Interviewer: The target is a type 1 periplasmic binding fold superfamily protein from Bacteroidota. Its site mixes an exposed strand edge, hydrophobic side chains and scattered charges. How can an 87-residue minibinder satisfy them all?

The target sequence is: MNKKLNRLLVIGLVAASVITACKKDKDLVPVPQPVENEPEVITTMKLMFVDSSNASNVYYATFRDPDGDGGTSFDIFDTIILQPNKTWYTSILLLNETVSPIDTVSNDVLEEANDHKFCFTPAGVSATVQITDLDGNGLPVGLQSKWRTSGTGSGTMQVELRHQPGTKDGTCTSGETDISVVFPTKIQ

The starting binder is: MKVIASFSEDFEDVIFEAKASSLEEALQKVYDYLKEQGDEDLEEFKEFMEKRKKIENFIKNIDDDVVGRIYVPLSSGTLTLEVIKGA

Co-folded model of the target and the binder:
Amino acid sequence: MNKKLNRLLVIGLVAASVITACKKDKDLVPVPQPVENEPEVITTMKLMFVDSSNASNVYYATFRDPDGDGGTSFDIFDTIILQPNKTWYTSILLLNETVSPIDTVSNDVLEEANDHKFCFTPAGVSATVQITDLDGNGLPVGLQSKWRTSGTGSGTMQVELRHQPGTKDGTCTSGETDISVVFPTKIQ
Amino acid sequence: MKVIASFSEDFEDVIFEAKASSLEEALQKVYDYLKEQGDEDLEEFKEFMEKRKKIENFIKNIDDDVVGRIYVPLSSGTLTLEVIKGA
Repeated sequence: MNKKLNRLLVIGLVAASVITACKKDKDLVPVPQPVENEPEVITTMKLMFVDSSNASNVYYATFRDPDGDGGTSFDIFDTIILQPNKTWYTSILLLNETVSPIDTVSNDVLEEANDHKFCFTPAGVSATVQITDLDGNGLPVGLQSKWRTSGTGSGTMQVELRHQPGTKDGTCTSGETDISVVFPTKIQ
Repeated sequence: MKVIASFSEDFEDVIFEAKASSLEEALQKVYDYLKEQGDEDLEEFKEFMEKRKKIENFIKNIDDDVVGRIYVPLSSGTLTLEVIKGA
């Protein structure tokens, strides 16, 4: 964000352009005492699937719990429905809708990619997931992935975001869960 | 191979793109561009480039039809790189 404004000033002067915003330093001021990371509030996980062979063939699946408690009081819980024998370019959008303006939490995950990993667990369906995005240490993130659906069937896909500060190693064994959604899944 | 760089998460403002024969060449071209722009986080990008072997292994293992993304945390903001192996 700040580099966009600075880039505009460096690359060229745009008439009536907005003056650059202050550069954000991540570790500028040490804060005594906070030893705990507060979990992010995530009300919404939206998956988008784009058929690799037909960009007009797009599917979505949304989970939305407006209270952000991760319990049974959700108002949207889609089944993932995908065609068999296809490859899908998949992306994840995370929102916190308890604040105004709505916070796009997936942008925060991108900016803190070294501390986050998505974990995908299929059960009862013939689907595989290959994460296609990396953090600054060359470890997988999962905001972007390639899915391969093969045979038809019904089951589940668990999509979990883990927060792994200081412990990220490419596995799903460390850290704490920010959100976990077990989507009903049909390949048909 | 093609590299595309942006500070926007949706790539609305691509700041640099180039063809390259390897990830090493691609990252060097991004480095040279940032240097020409006087980017204040250039040393952080150079430190990221020293980790390129892990990134090369990942890019090697994703399919050629897939756009690989790399989120490079710089103090002024995250630089997102897209690497397109078949371009």

Designer: It begins by pairing its third strand with the target's backbone at T132, L134 and G136, with its second helix alongside. All structures and outcomes here come from a prediction model, so real binding may differ. Each variant is compared with the reference, the best design so far.

Interviewer: Binder Y71 lies against target L110, A113, V141 and L143 and hydrogen-bonds to D133. Does Y71R disrupt association?

Designer: Yes, severely, the model predicts. Arginine keeps the backbone pairing and bonds to target D133 and Q144, but loses V141 and L143. A salt bridge apparently cannot replace a ring in this largely hydrophobic patch.

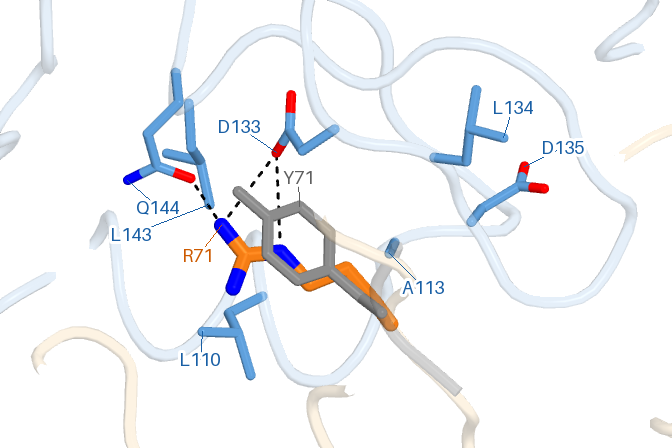
Y71R, with the old side chain gray, the new one orange, and target residues including L110, A113 and D133 blue. Each close-up shows one of several predicted models, with close polar atoms joined by dashes; some don't hold up in repeat predictions, and the text doesn't count them.

Interviewer: Binder P73 only grazes target N114 and G136. Does P73F reduce binding?

Designer: Yes, predicted binding falls sharply. Phenylalanine reaches target E111, but the binder moves and its Y71 leaves target A113. The ring may be too bulky here.

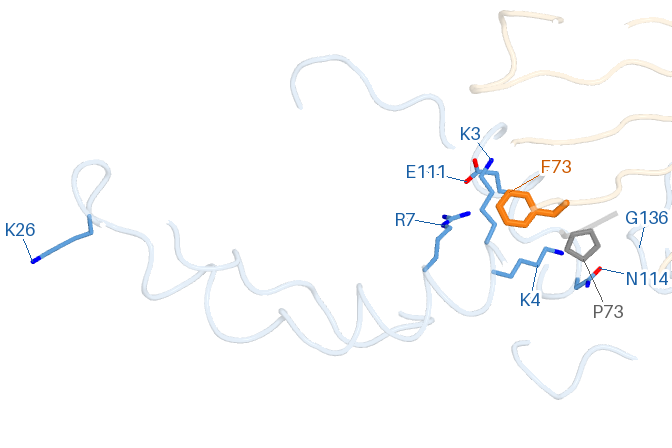
P73F with target E111, N114 and G136.

Interviewer: K51, in the binder's second helix, hydrogen-bonds to target N137. How does the K51Y variant compare?

Designer: It is predicted to bind more tightly and becomes the reference. Tyrosine keeps the bond and also rests against N137, while binder K54 and V72 gain contacts along that target loop. Some contacts elsewhere go, but a closer fit to the loop may outweigh them.

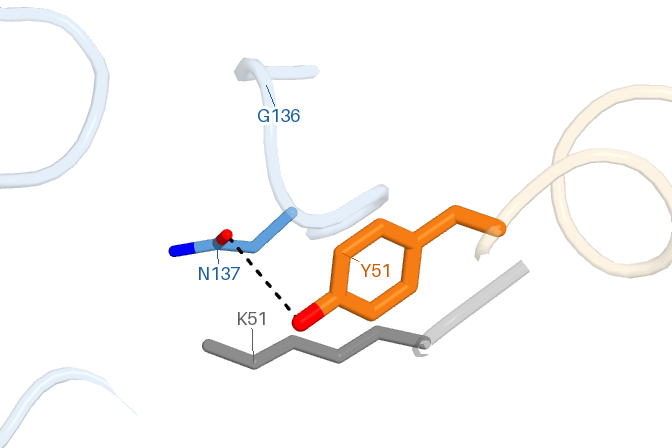
K51Y with target G136 and N137.

Interviewer: Binder Y71 still covers its patch, and P73 now meets target N114. Do Y71R and P73V together disrupt association?

Designer: Yes, predicted association suffers greatly, and the model cannot place the binder reliably. Y71R was harmful alone, so valine's part is unknown.

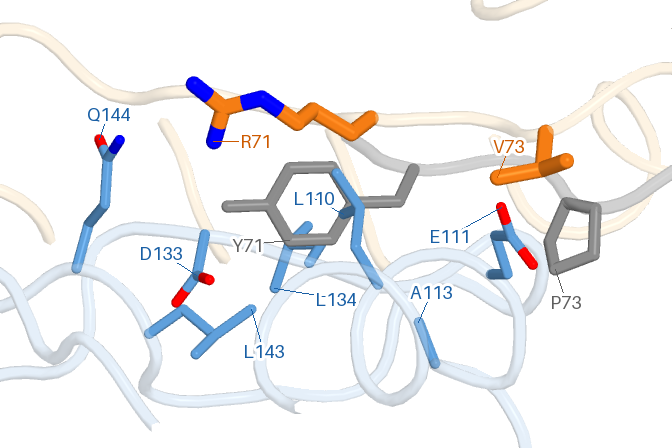
Y71R and P73V with target L110, E111, A113 and D133.

Interviewer: G77, in the binder's fourth strand, has no lasting target contact. Does G77Y reduce binding?

Designer: Yes, the expected loss is large. Tyrosine merely brushes target K3, and binder V72 leaves target G136. Perhaps the binder needs glycine's small size or flexibility here.

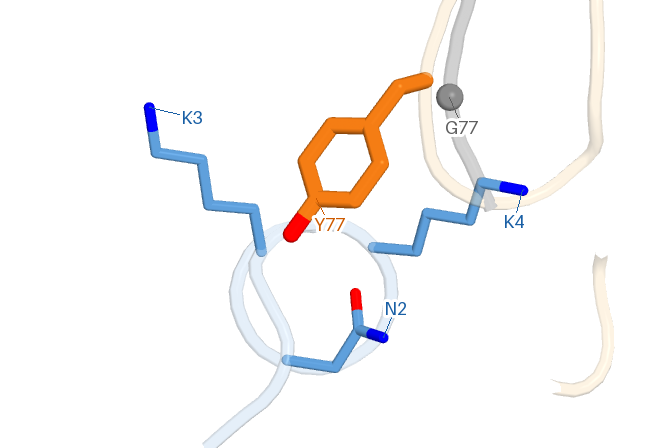
G77Y with target N2, K3 and K4.

Interviewer: Binder E44, in the second helix, also lacks a stable contact. Describe how the E44L variant binds.

Designer: About as the reference does, by prediction, so E44 stays. Leucine finds no partner either, which probably explains the indifference.

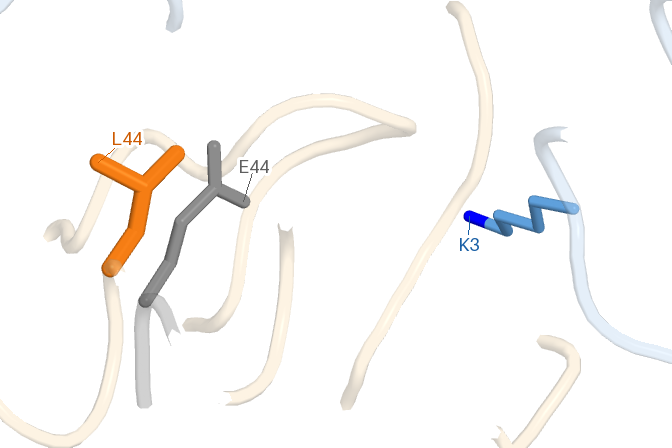
E44L with target K3.

Interviewer: Binder R69 pairs with the target's backbone, lies along D133 and hydrogen-bonds to Q144, while V72 touches target G136. Do R69N and V72N disrupt association?

Designer: Yes, the model expects much weaker association. Backbone pairing and the G136 contact survive, but the shorter N69 reaches neither D133 nor Q144. That may matter, though either replacement could be responsible.

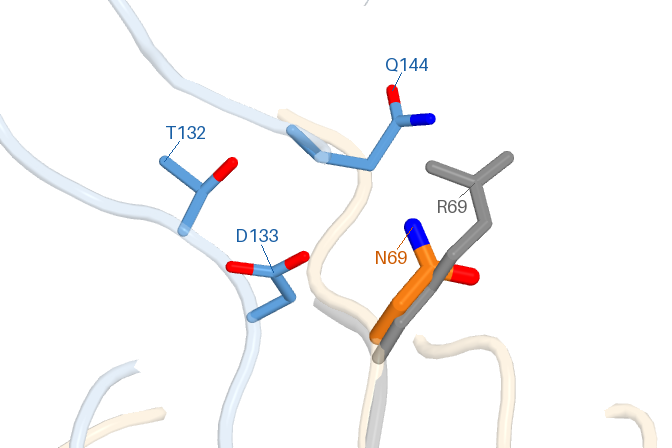
R69N with target T132, D133 and Q144.

Interviewer: Back at the binder's contact-free G77, does G77D reduce binding?

Designer: Yes, predicted binding is weaker. Aspartate gains a salt bridge to target R7, yet binder V72 again leaves target G136. Both replacements suggest that a side chain here unsettles the fit.

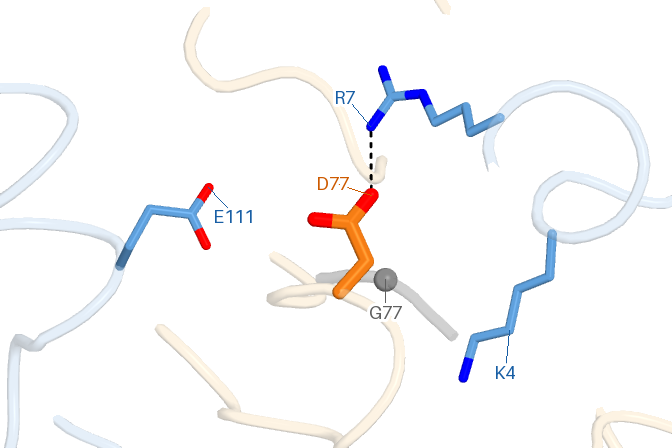
G77D with target K4, R7 and E111.

Interviewer: Binder F48, in the second helix, rests on target G136. How does the F48N variant compare?

Designer: It is predicted to bind far more weakly. Asparagine still touches G136, but binder K54 and V72 lose contacts with that loop. Glycine leaves the backbone exposed, and a broad ring probably covers it better than a small amide.

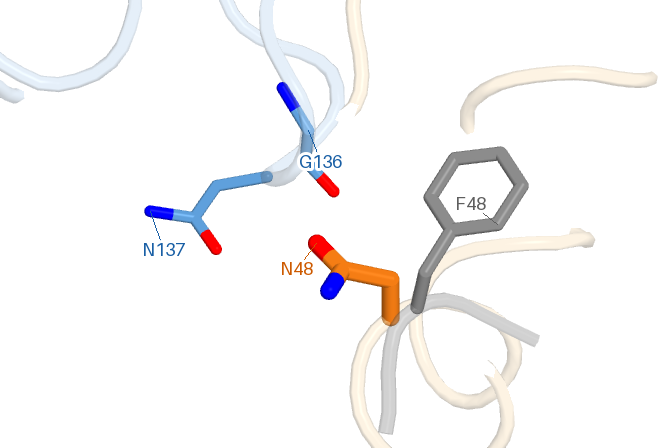
F48N with target G136 and N137, the old binder overlaid on the new pose.

Interviewer: Does R69F alone, replacing the binder arginine that meets target D133 and Q144, disrupt association?

Designer: Yes, strongly, in the prediction. Phenylalanine touches both and keeps the backbone pairing, but cannot hydrogen-bond to Q144. Losing the polar, positive tip beside acidic D133 is the likely cost.

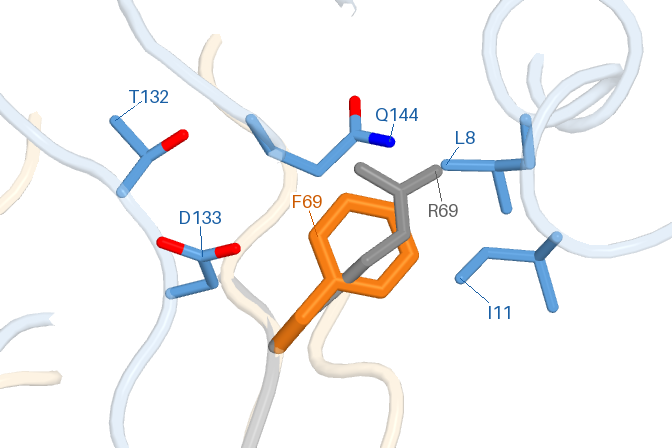
R69F with target T132, D133 and Q144, the old binder overlaid on the new pose.

Interviewer: F11, in a binder loop, now touches N107 and L110 of a target helix. Does F11L reduce binding?

Designer: No, predicted binding increases, and this becomes the reference. Leucine keeps both contacts and adds target E111. A smaller, branched hydrophobic side chain may nestle better against the helix.

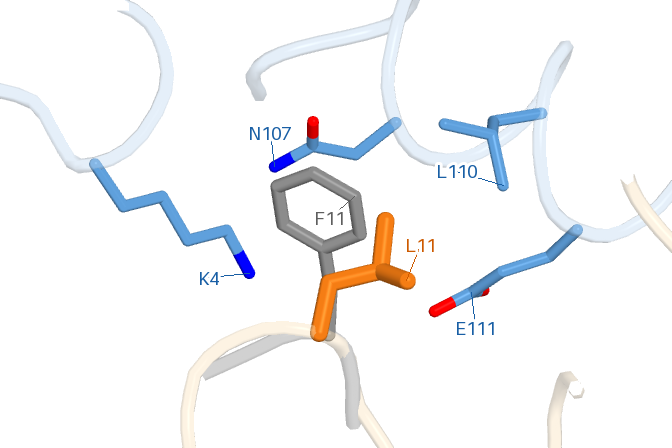
F11L with target N107, L110 and E111, the old binder overlaid on the new pose.

Interviewer: Binder F58 sits against target T132 and L134, and I62 skims target Q130. Describe the variant with F58Y and I62V.

Designer: Its modelled binding is far weaker. Tyrosine adds a hydrogen bond to the T132 backbone, valine loses Q130, and binder R69 slips off target D133. The new bond may come at the expense of fit, but the replacements cannot be separated.

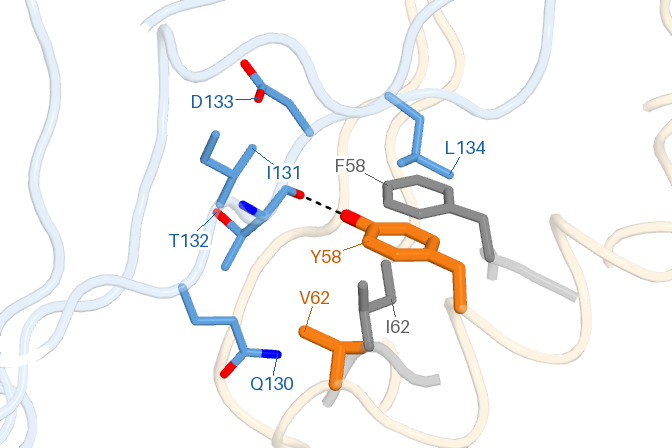
F58Y and I62V with target Q130, T132 and L134.

Interviewer: Binder R69 bonds to target Q144, and Y71 to target D133 within its patch. Do R69Y and Y71N disrupt association?

Designer: Yes, a large loss is predicted. Y69 lacks the Q144 bond, and N71 gives up A113, D133 and V141, though it gains a bond to the L134 backbone. Both may contribute. Strand pairing persists, so it seems insufficient alone.

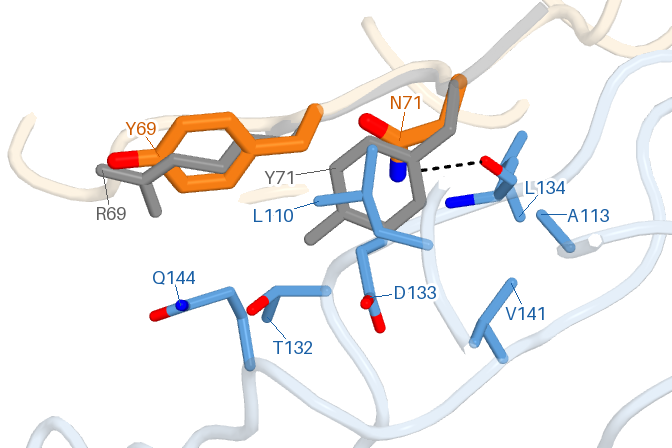
R69Y and Y71N with target L110, A113, D133 and Q144.

Interviewer: Does R69L, at that same binder position beside target D133 and Q144, reduce binding?

Designer: Yes, heavily, according to the model. Leucine touches both, plus target I11, but makes no hydrogen bond to Q144. Every replacement at 69 loses that bond, suggesting that arginine's reach and polar end matter.

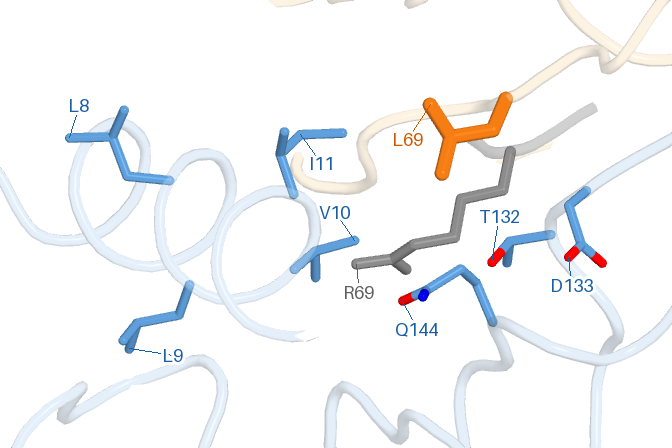
R69L with target I11, D133 and Q144.

Interviewer: Binder I4 and K19, in the first and second strands, make no sustained target contact. How does a variant with I4F and K19H compare?

Designer: It is expected to bind far more weakly, and it docks differently. Neither new residue engages the target, so their contacts don't explain this.

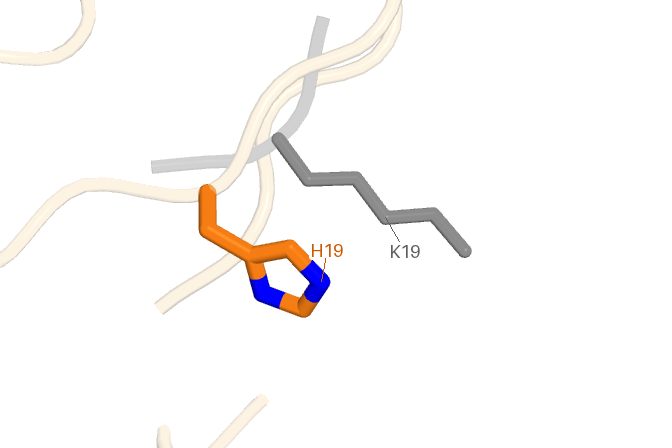
K19H, with the old binder overlaid on the new pose and no target residue near enough to draw.

Interviewer: Binder V14, in a loop, has no regular target contact, and G68, in the third strand, just brushes target T132. Do V14E and G68V disrupt association?

Designer: No, association is predicted to improve, and both enter the reference. Their own contacts hardly change, but binder I55 gains target G138, and binder I62 settles against target Q130 and T132. Valine favors strands and might steady this one, though neither replacement can be credited alone.

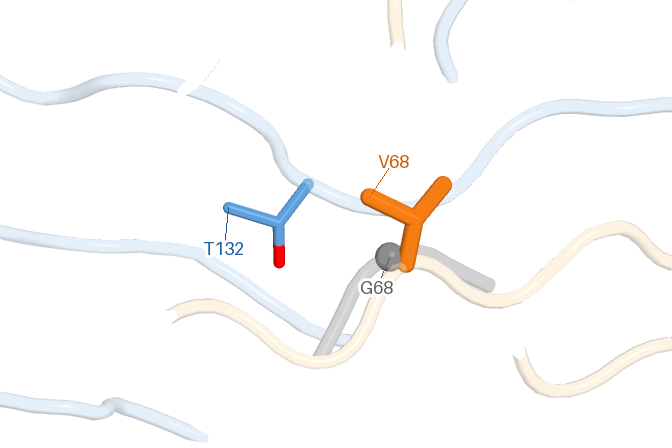
G68V with target T132.

Interviewer: Binder Y51 now leans on target N137. Does the reversal Y51K reduce binding?

Designer: No, predicted binding roughly holds, and Y51 stays. Lysine hydrogen-bonds to N137, and other contacts are traded. Tyrosine's earlier advantage seems to depend on the surrounding design.

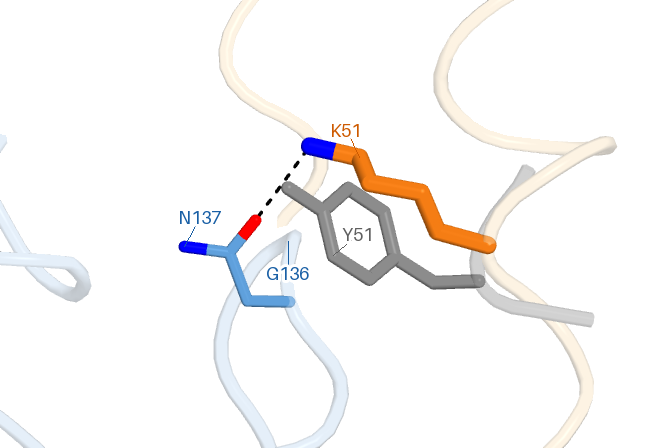
Y51K with target G136 and N137, the old binder overlaid on the new pose.

Interviewer: Which design comes out best overall?

Designer: The one carrying F11L, V14E, K51Y and G68V. It is predicted to bind far better than the start, with a confidently modelled interface.

Its sequence is: MKVIASFSEDLEDEIFEAKASSLEEALQKVYDYLKEQGDEDLEEFKEFMEYRKKIENFIKNIDDDVVVRIYVPLSSGTLTLEVIKGA

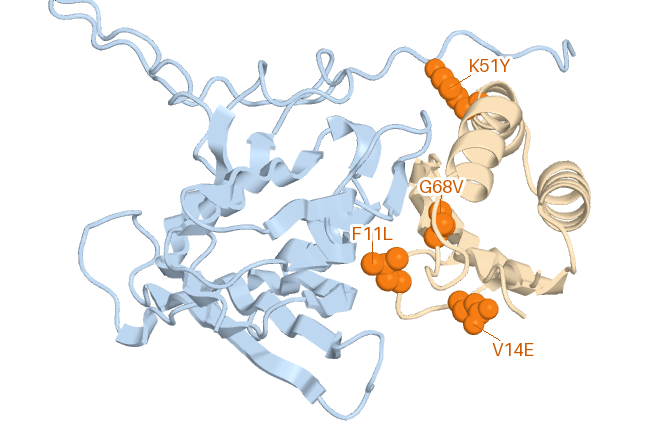
The final complex, with the target pale blue, the binder pale orange, and side chains that differ from the start as orange spheres.

Interviewer: What does this target want from a binder?

Designer: The predictions favor a strand paired with target T132, L134 and G136. It should carry arginine at binder position 69 to reach target Q144, and tyrosine at 71 to cover target L110, A113 and V141 while bonding to D133.

Around that strand, they favor phenylalanine at binder 48 over target G136, leucine at 11 against the target helix, and tyrosine or lysine at 51 beside target N137. E14 and V68 are favored as a pair. Binder I55 and F58 cover target L134, and binder D63 and D65 form salt bridges with target K146, though none of these is varied alone.

The predictions discourage trading away R69 or Y71, a small polar residue at 48, a bulky ring in place of P73, and side chains at G77. An added salt bridge or hydrogen bond seems to be worth little when the surrounding fit suffers.